# Fitting a nanobody to an S1 motif domain

Exposed hydrophobic side chains set among charged ones pose a double problem: a binder must cover the former without stranding the latter away from water or a polar partner. The target here, an S1 motif domain-containing protein from Micrococcales, presented such a surface.

Target sequence: MDDQLLVVGDVITATVTRSLPFGVLVEYADVSGLAKGVDGAPGDKLSLRVLEFDSSQRRFSAELA

Starting nanobody: AVQLQASGGGFVQPGGSLRLSCAASGFSVSDYAMGWFRQAPGKEREFVSAITKLFGRPYYADSVKGRFTISRDNSKNTVYLQMNSLRAEDTATYYCAAIDYEGDSGETKYYWGQGTQVTVSS

Here is the predicted structure of the unmutated complex.
Amino acid sequence: MDDQLLVVGDVITATVTRSLPFGVLVEYADVSGLAKGVDGAPGDKLSLRVLEFDSSQRRFSAELA
Amino acid sequence: AVQLQASGGGFVQPGGSLRLSCAASGFSVSDYAMGWFRQAPGKEREFVSAITKLFGRPYYADSVKGRFTISRDNSKNTVYLQMNSLRAEDTATYYCAAIDYEGDSGETKYYWGQGTQVTVSS
């Protein structure tokens, strides 16, 4: 049970999985997220600050740390 | 069938306001990220604004921050773009889209509405 995989304010290293017009989709520890306002290619590693996390949906939002 | 119907375009003077609407049928606007894009003649379609599914977080292109506001009304299954302080460079055909980036395929899918023309001139 992974109810607290991420905490708002955490700095994590996540891997870009897909680019979007408004940011990039990323993955950290099998949890998917959206990093806003940043470019990246699949496979890129980003240092991100977690802005929001929903443990039931296993999704987060983030920005560059 | 998934359908998006955009409306609210028109002619407006610089400094004026318009509100675009994007009514959805065949799906719920709460199930996708929803976005607005625009295309001026001779230019590529560009991102304007989006509102995310889970957190409802709005995003804006730098050129429209502080002037445009995206919102979602789940009870009317509609997304809005309030455009204030309009400028000549905002002239474009505006398109709404449902954006599915959480599907099993790993591909981002766009479901586009018809464009609505916005013209800002003296």

All structures and binding outcomes described here were computed, and none came from experiment. Numbering is sequential along each chain and follows no antibody scheme.

Initially, binder F37, F47, A50 and Y59 gathered around the target's P21–F22 loop. The nanobody's CDR2 also covered the strands bearing target E52 and R59, while CDR3 met target R18 and L20. Each step edited the best design so far, the incumbent, and was judged against it.

## CDR2 and the charged strands

Step 1, F55W+R57H, was predicted to be tolerated, without gain, and the starting design stayed. The tryptophan touched the same target residues as the phenylalanine, E52 to D54 and R59 to S61. The histidine replaced a salt bridge to target E52 with a hydrogen bond.

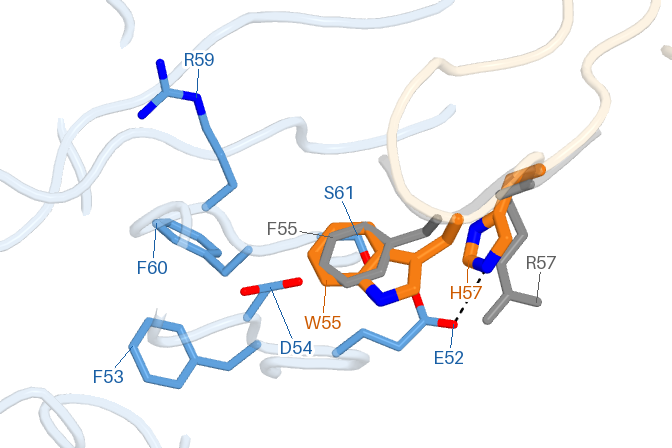
F55W+R57H near target E52, F53 and F60, with old side chains gray, new ones orange and target residues blue. In every panel, a dashed line is a polar contact in that particular model; only those that persist from model to model count as bonds in the text.

Step 2, K53R+F55W+R57H, was predicted to be advantageous and became the incumbent. Binder K53 had lacked a steady partner, whereas the arginine hydrogen-bonded to target Q57. Only K53R distinguished this variant from the previous one, suggesting that the new bond outweighed any repulsion from nearby target R59.

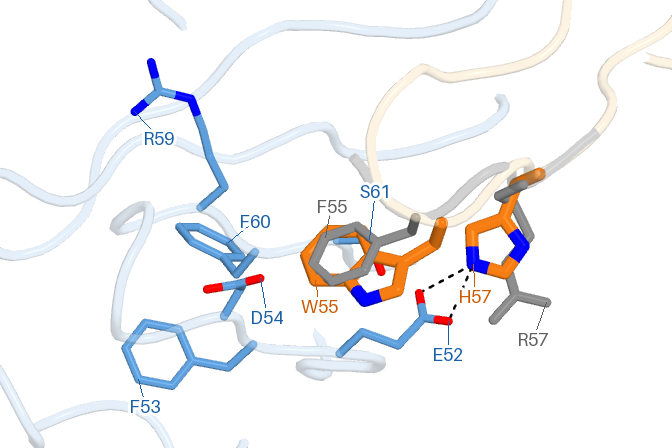
F55W+R57H beside target E52 to D54 and R59 to S61.

Step 3, R53L+Y110L, was expected to reduce affinity sharply and was discarded. Leucine could not supply binder R53's side-chain bond to target Q57, while Y110 in CDR3 had only grazed target P21. The variant could not be placed reliably on the target, leaving the cause uncertain.

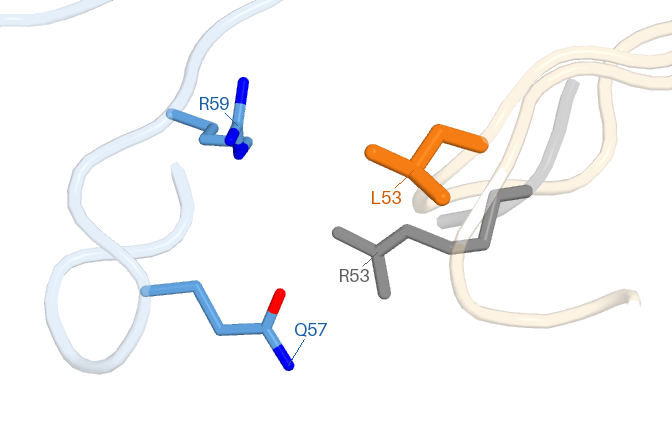
R53L beside target Q57 and R59.

Step 4, W55V+H57F+E102Q, was predicted to be very damaging and was dropped. No dependable structure emerged. Valine offered the strands much less surface, phenylalanine could not hydrogen-bond to target E52, and glutamine removed the charge that paired CDR3's E102 with target R59. Any of these could have mattered.

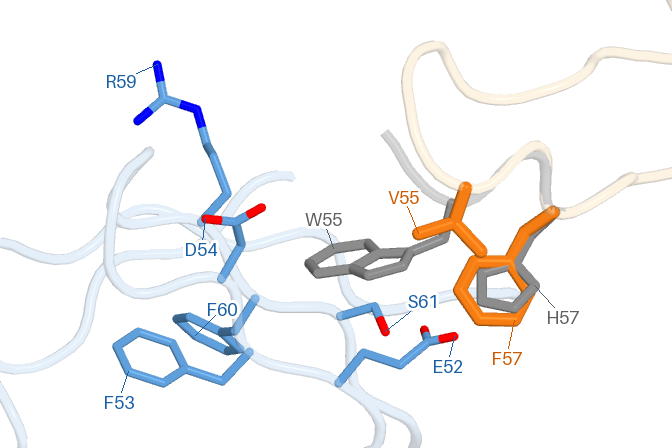
W55V+H57F laid onto the earlier pose, near target E52, F53 and F60.

Step 5, R53H+Y59F, was predicted to be harmless but no better, so the incumbent stood. Binder F59 kept the tyrosine's contacts with target F22, L34 and K36, suggesting that the hydroxyl was dispensable. The bond to target Q57 disappeared, as did some packing by binder L54 and H57, with no evident net cost.

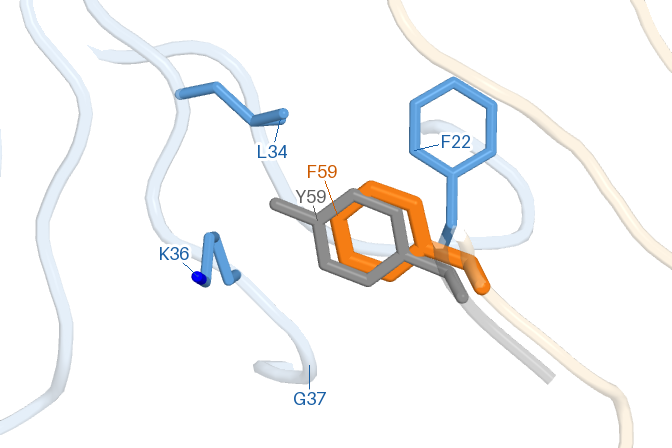
Y59F among target F22, L34 and K36.

With step 6, H57R+E102Q, the modelled interaction got much weaker, and neither edit was kept. Arginine regained the salt bridge to target E52, but binder Q102 scarcely reached target R59. Since exchanging arginine for histidine had been tolerated in step 1, the lost E102 salt bridge was the likelier cause.

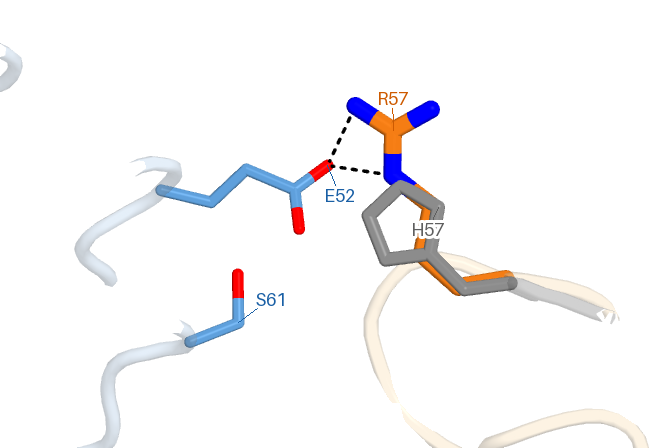
H57R beside target E52 and S61.

## The patch around target F22 and its polar border

Step 7, Y59F+G103D, was expected to enhance affinity, and both edits were carried forward. The phenylalanine again lay against target F22, L34 and K36. CDR3 position 103 had no steady partner before or after, and binder H57 lost its packing against target E52. These contacts did not explain the gain.

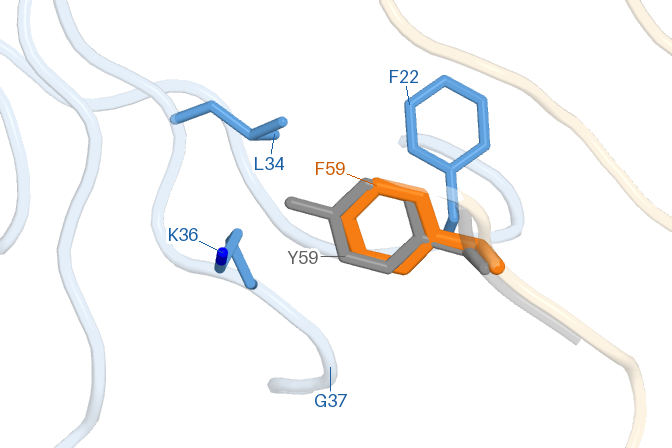
Y59F with target F22, L34, K36 and G37.

Step 8, A50L+H57Y+G106T, was predicted to be severely harmful and was set aside. No trustworthy binding arrangement was found. In the incumbent, binder A50 had touched target F22, H57 had hydrogen-bonded to target K36 and E52, and G106 had made a backbone hydrogen bond to target R18. Every replacement was larger, so crowding was plausible.

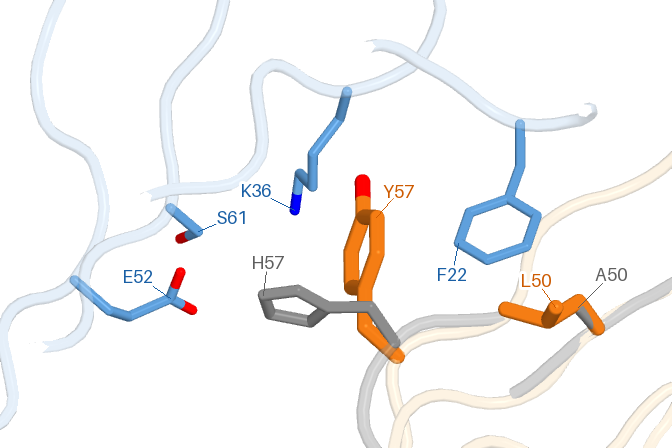
A50L+H57Y laid onto the earlier pose, near target F22, K36 and E52.

Step 9, L54H+F59W+E102D, greatly weakened the modelled interaction and was rejected. Histidine lost the leucine's packing against target D54 and R59. Tryptophan kept target F22 but exchanged L34 and K36 for G37. The shorter aspartate left target R59 and made a backbone hydrogen bond to target R18. With binder A33 and T52 also making new contacts, the nanobody appeared to have shifted.

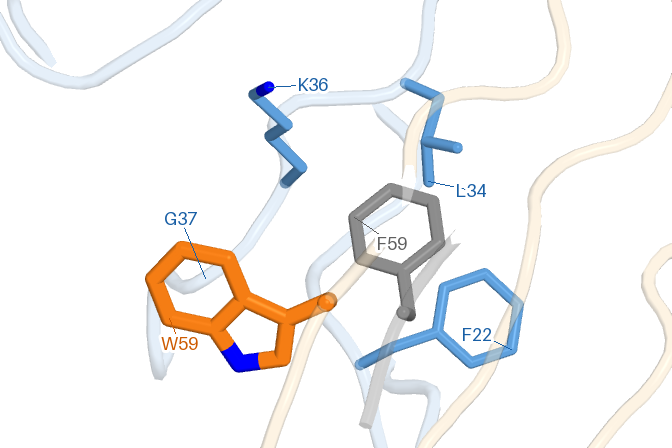
F59W among target F22, L34, K36 and G37.

Step 10, A50L+W55K+E102D, was expected to reduce affinity steeply, leaving the incumbent in place. Without a reliable model, the reasons were conjectural. Leucine may have crowded target F22, lysine put a positive charge where a ring had met target R59, and aspartate shortened the binder's reach toward that same arginine.

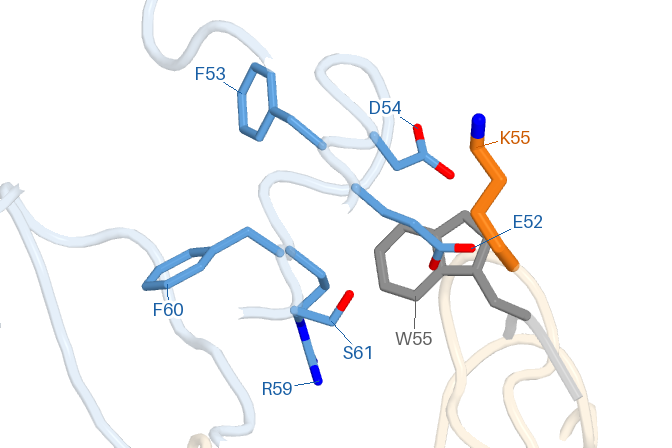
W55K near target E52, D54, R59 and F60.

Step 11, W55F+H57R+E102D, was predicted to be highly damaging and was not retained. Phenylalanine preserved most of the tryptophan's contacts. Arginine paired with target E52 but approached the positive charge of target K36. Aspartate kept the salt bridge to target R59 while losing the packing and backbone hydrogen bond there. Charge pairing alone seemed insufficient, although no edit was isolated.

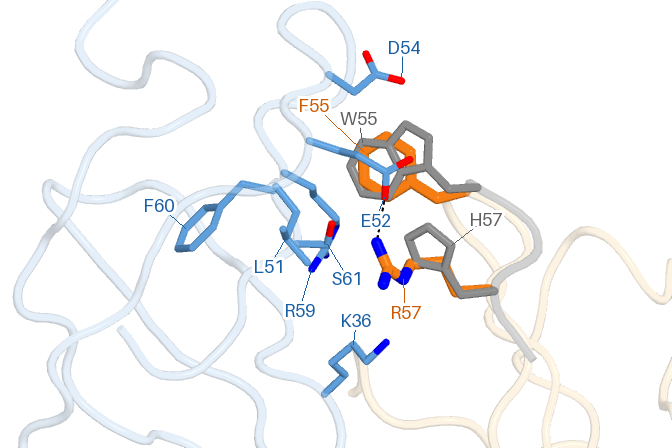
W55F+H57R near target K36, E52 and F60.

After step 12, R53Y+F59V, the modelled interaction was far weaker, and the incumbent remained. Tyrosine hydrogen-bonded to target R59 in place of Q57, and binder E102 lost its backbone bond to that arginine. The small valine no longer reached target L34. New packing by binder A33, T52 and I99 apparently did not compensate.

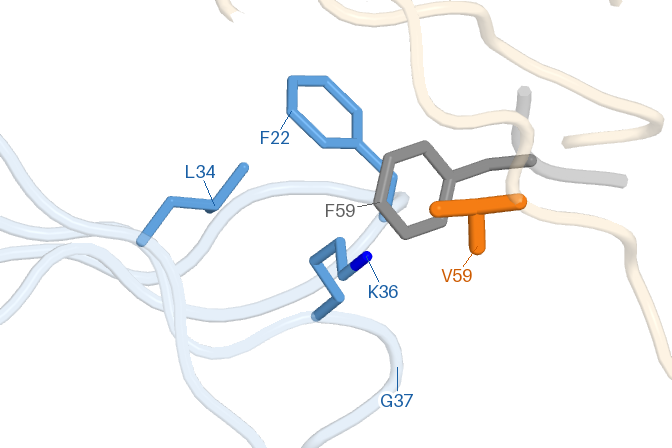
F59V among target F22, L34 and K36.

## CDR3 at target R18, and CDR2 across the strands

Step 13, P58T+G106S, was predicted to be helpful and became the incumbent. Serine preserved the glycine's backbone hydrogen bond to target R18, binder position 58 stayed without a steady contact, and binder W55 lost its packing against target R59. The contacts offered no explanation, though replacing proline and glycine might have altered the loops' preferred shapes.

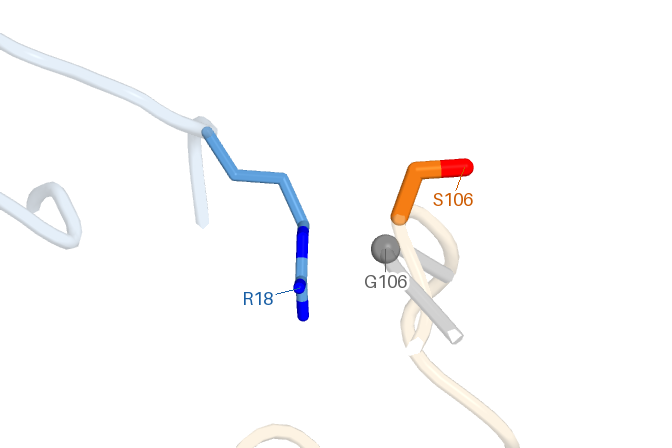
G106S beside target R18.

Step 14, H57Y+S106W, was predicted to be tolerated but brought no advance and was not adopted. Tyrosine stayed against target K36 and hydrogen-bonded to target S61 instead of E52. Tryptophan lost the backbone bond to target R18, while binder E102 gained packing against target R59. Gains and losses may have balanced.

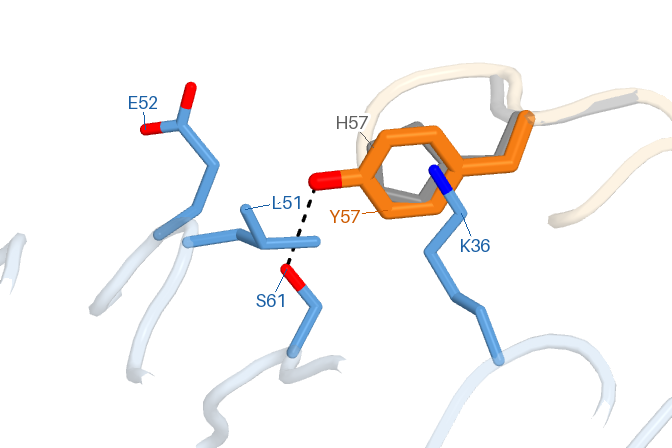
H57Y near target K36, E52 and S61.

Step 15, I99Y+S106T, was expected to reduce affinity greatly and was discarded. Binder I99 had brushed target F22, and the tyrosine merely brushed target L20. Threonine lost the backbone bond to target R18, and binder F59 left target L34. Because losing that bond had been tolerated in step 14, the tyrosine's bulk was a reasonable suspect, though threonine's branching could also have mattered.

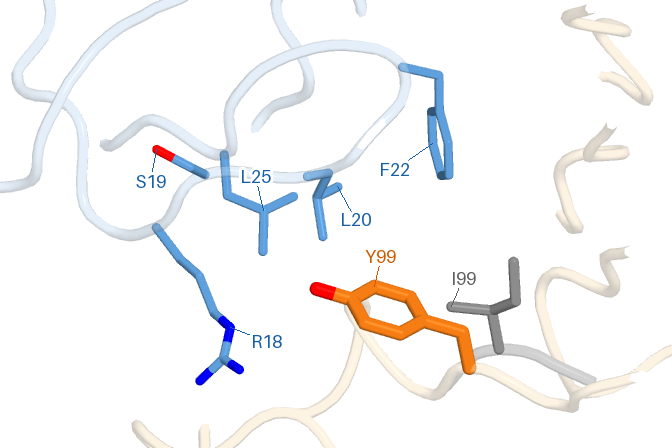
I99Y near target L20, F22 and L25.

Step 16, W55H+F59Q, made the modelled interaction much weaker and was dropped. Of the tryptophan's broad footprint, histidine retained only target E52. Glutamine touched target F22 and G37 but lost L34 and K36, and binder H57 switched its hydrogen bond from target E52 to S61. The more polar replacements probably covered both patches too poorly.

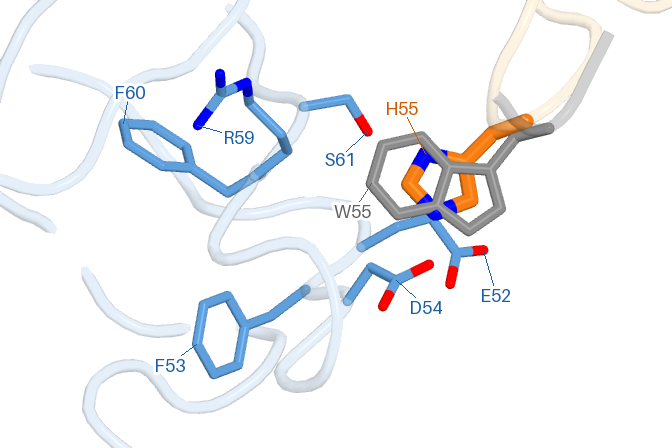
W55H beside target E52, F53 and F60.

Step 17, Y101R+S106R+E107L, was predicted to be very harmful and was rejected. No reliable complex was obtained. Binder Y101 had covered target L20, F22 and L25, and both it and S106 had made backbone bonds to target R18. Adding arginines while removing binder E107's nearby negative charge may have repelled R18, besides sacrificing the aromatic packing.

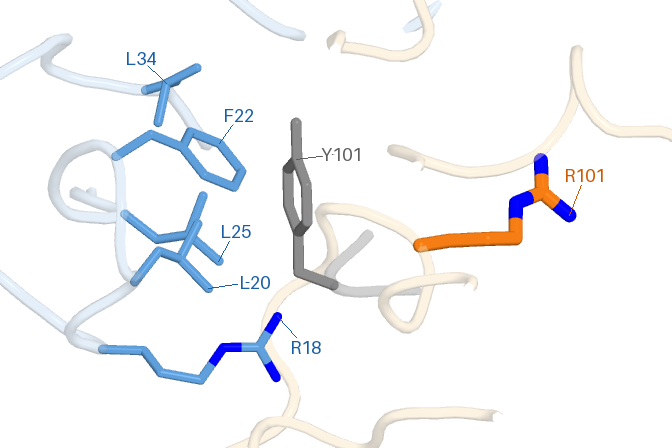
Y101R among target R18, L20, F22 and L25.

Step 18, W55H+T108W, was expected to reduce affinity severely, and the incumbent held. The variant's placement was unresolved. Histidine again shrank the binder's ring over the strands, while a bulky tryptophan replaced a threonine that had hydrogen-bonded to target R18 and rested against target L20. Either edit could have disrupted the fit.

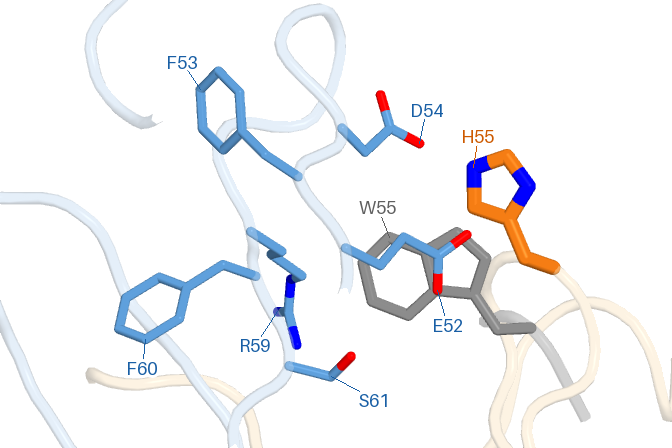
W55H near target E52 to D54 and R59 to S61.

## The whole interface

The best design came from step 13 and carried K53R+F55W+R57H+P58T+Y59F+G103D+G106S. It was predicted to bind far better than the starting nanobody, with a confidently modelled interface.

Final sequence: AVQLQASGGGFVQPGGSLRLSCAASGFSVSDYAMGWFRQAPGKEREFVSAITRLWGHTFYADSVKGRFTISRDNSKNTVYLQMNSLRAEDTATYYCAAIDYEDDSSETKYYWGQGTQVTVSS

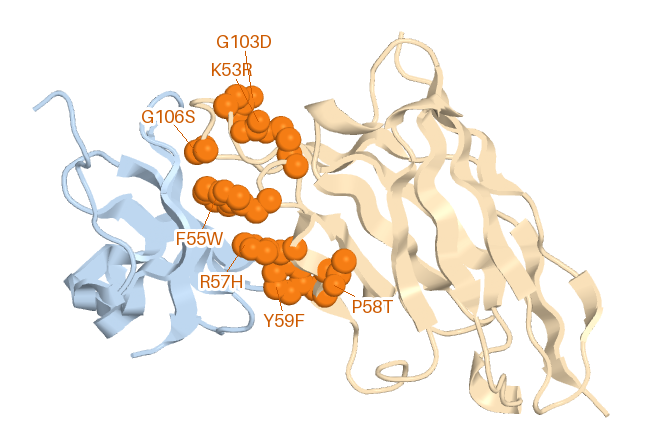
The final complex, with the target pale blue, the binder pale orange and side chains that differ from the start as orange spheres.

The predictions favored aromatic cover at three binder positions: tryptophan or phenylalanine at 55 over target F53 and F60, phenylalanine or tyrosine at 59 against target F22 and L34, and tyrosine at 101 over target L20, F22 and L25. Framework F37 and F47, never edited, joined the small A50 around the target's P21–F22 loop.

At the polar border, they favored binder E102 reaching target R59, binder R53 bonding to target Q57, and histidine at binder position 57 between target K36 and E52, with tyrosine tolerated there. Target R18 was held by binder T108 and by backbone hydrogen bonds involving binder Y101, S105 and S106.

They disfavored small or polar replacements at binder positions 55 and 59, tryptophan at 59, added bulk at 50, 99 or 108, shortening or neutralizing E102, and positive charge near target R18. Each of these was tried alongside other edits, so the individual cautions remain inferences.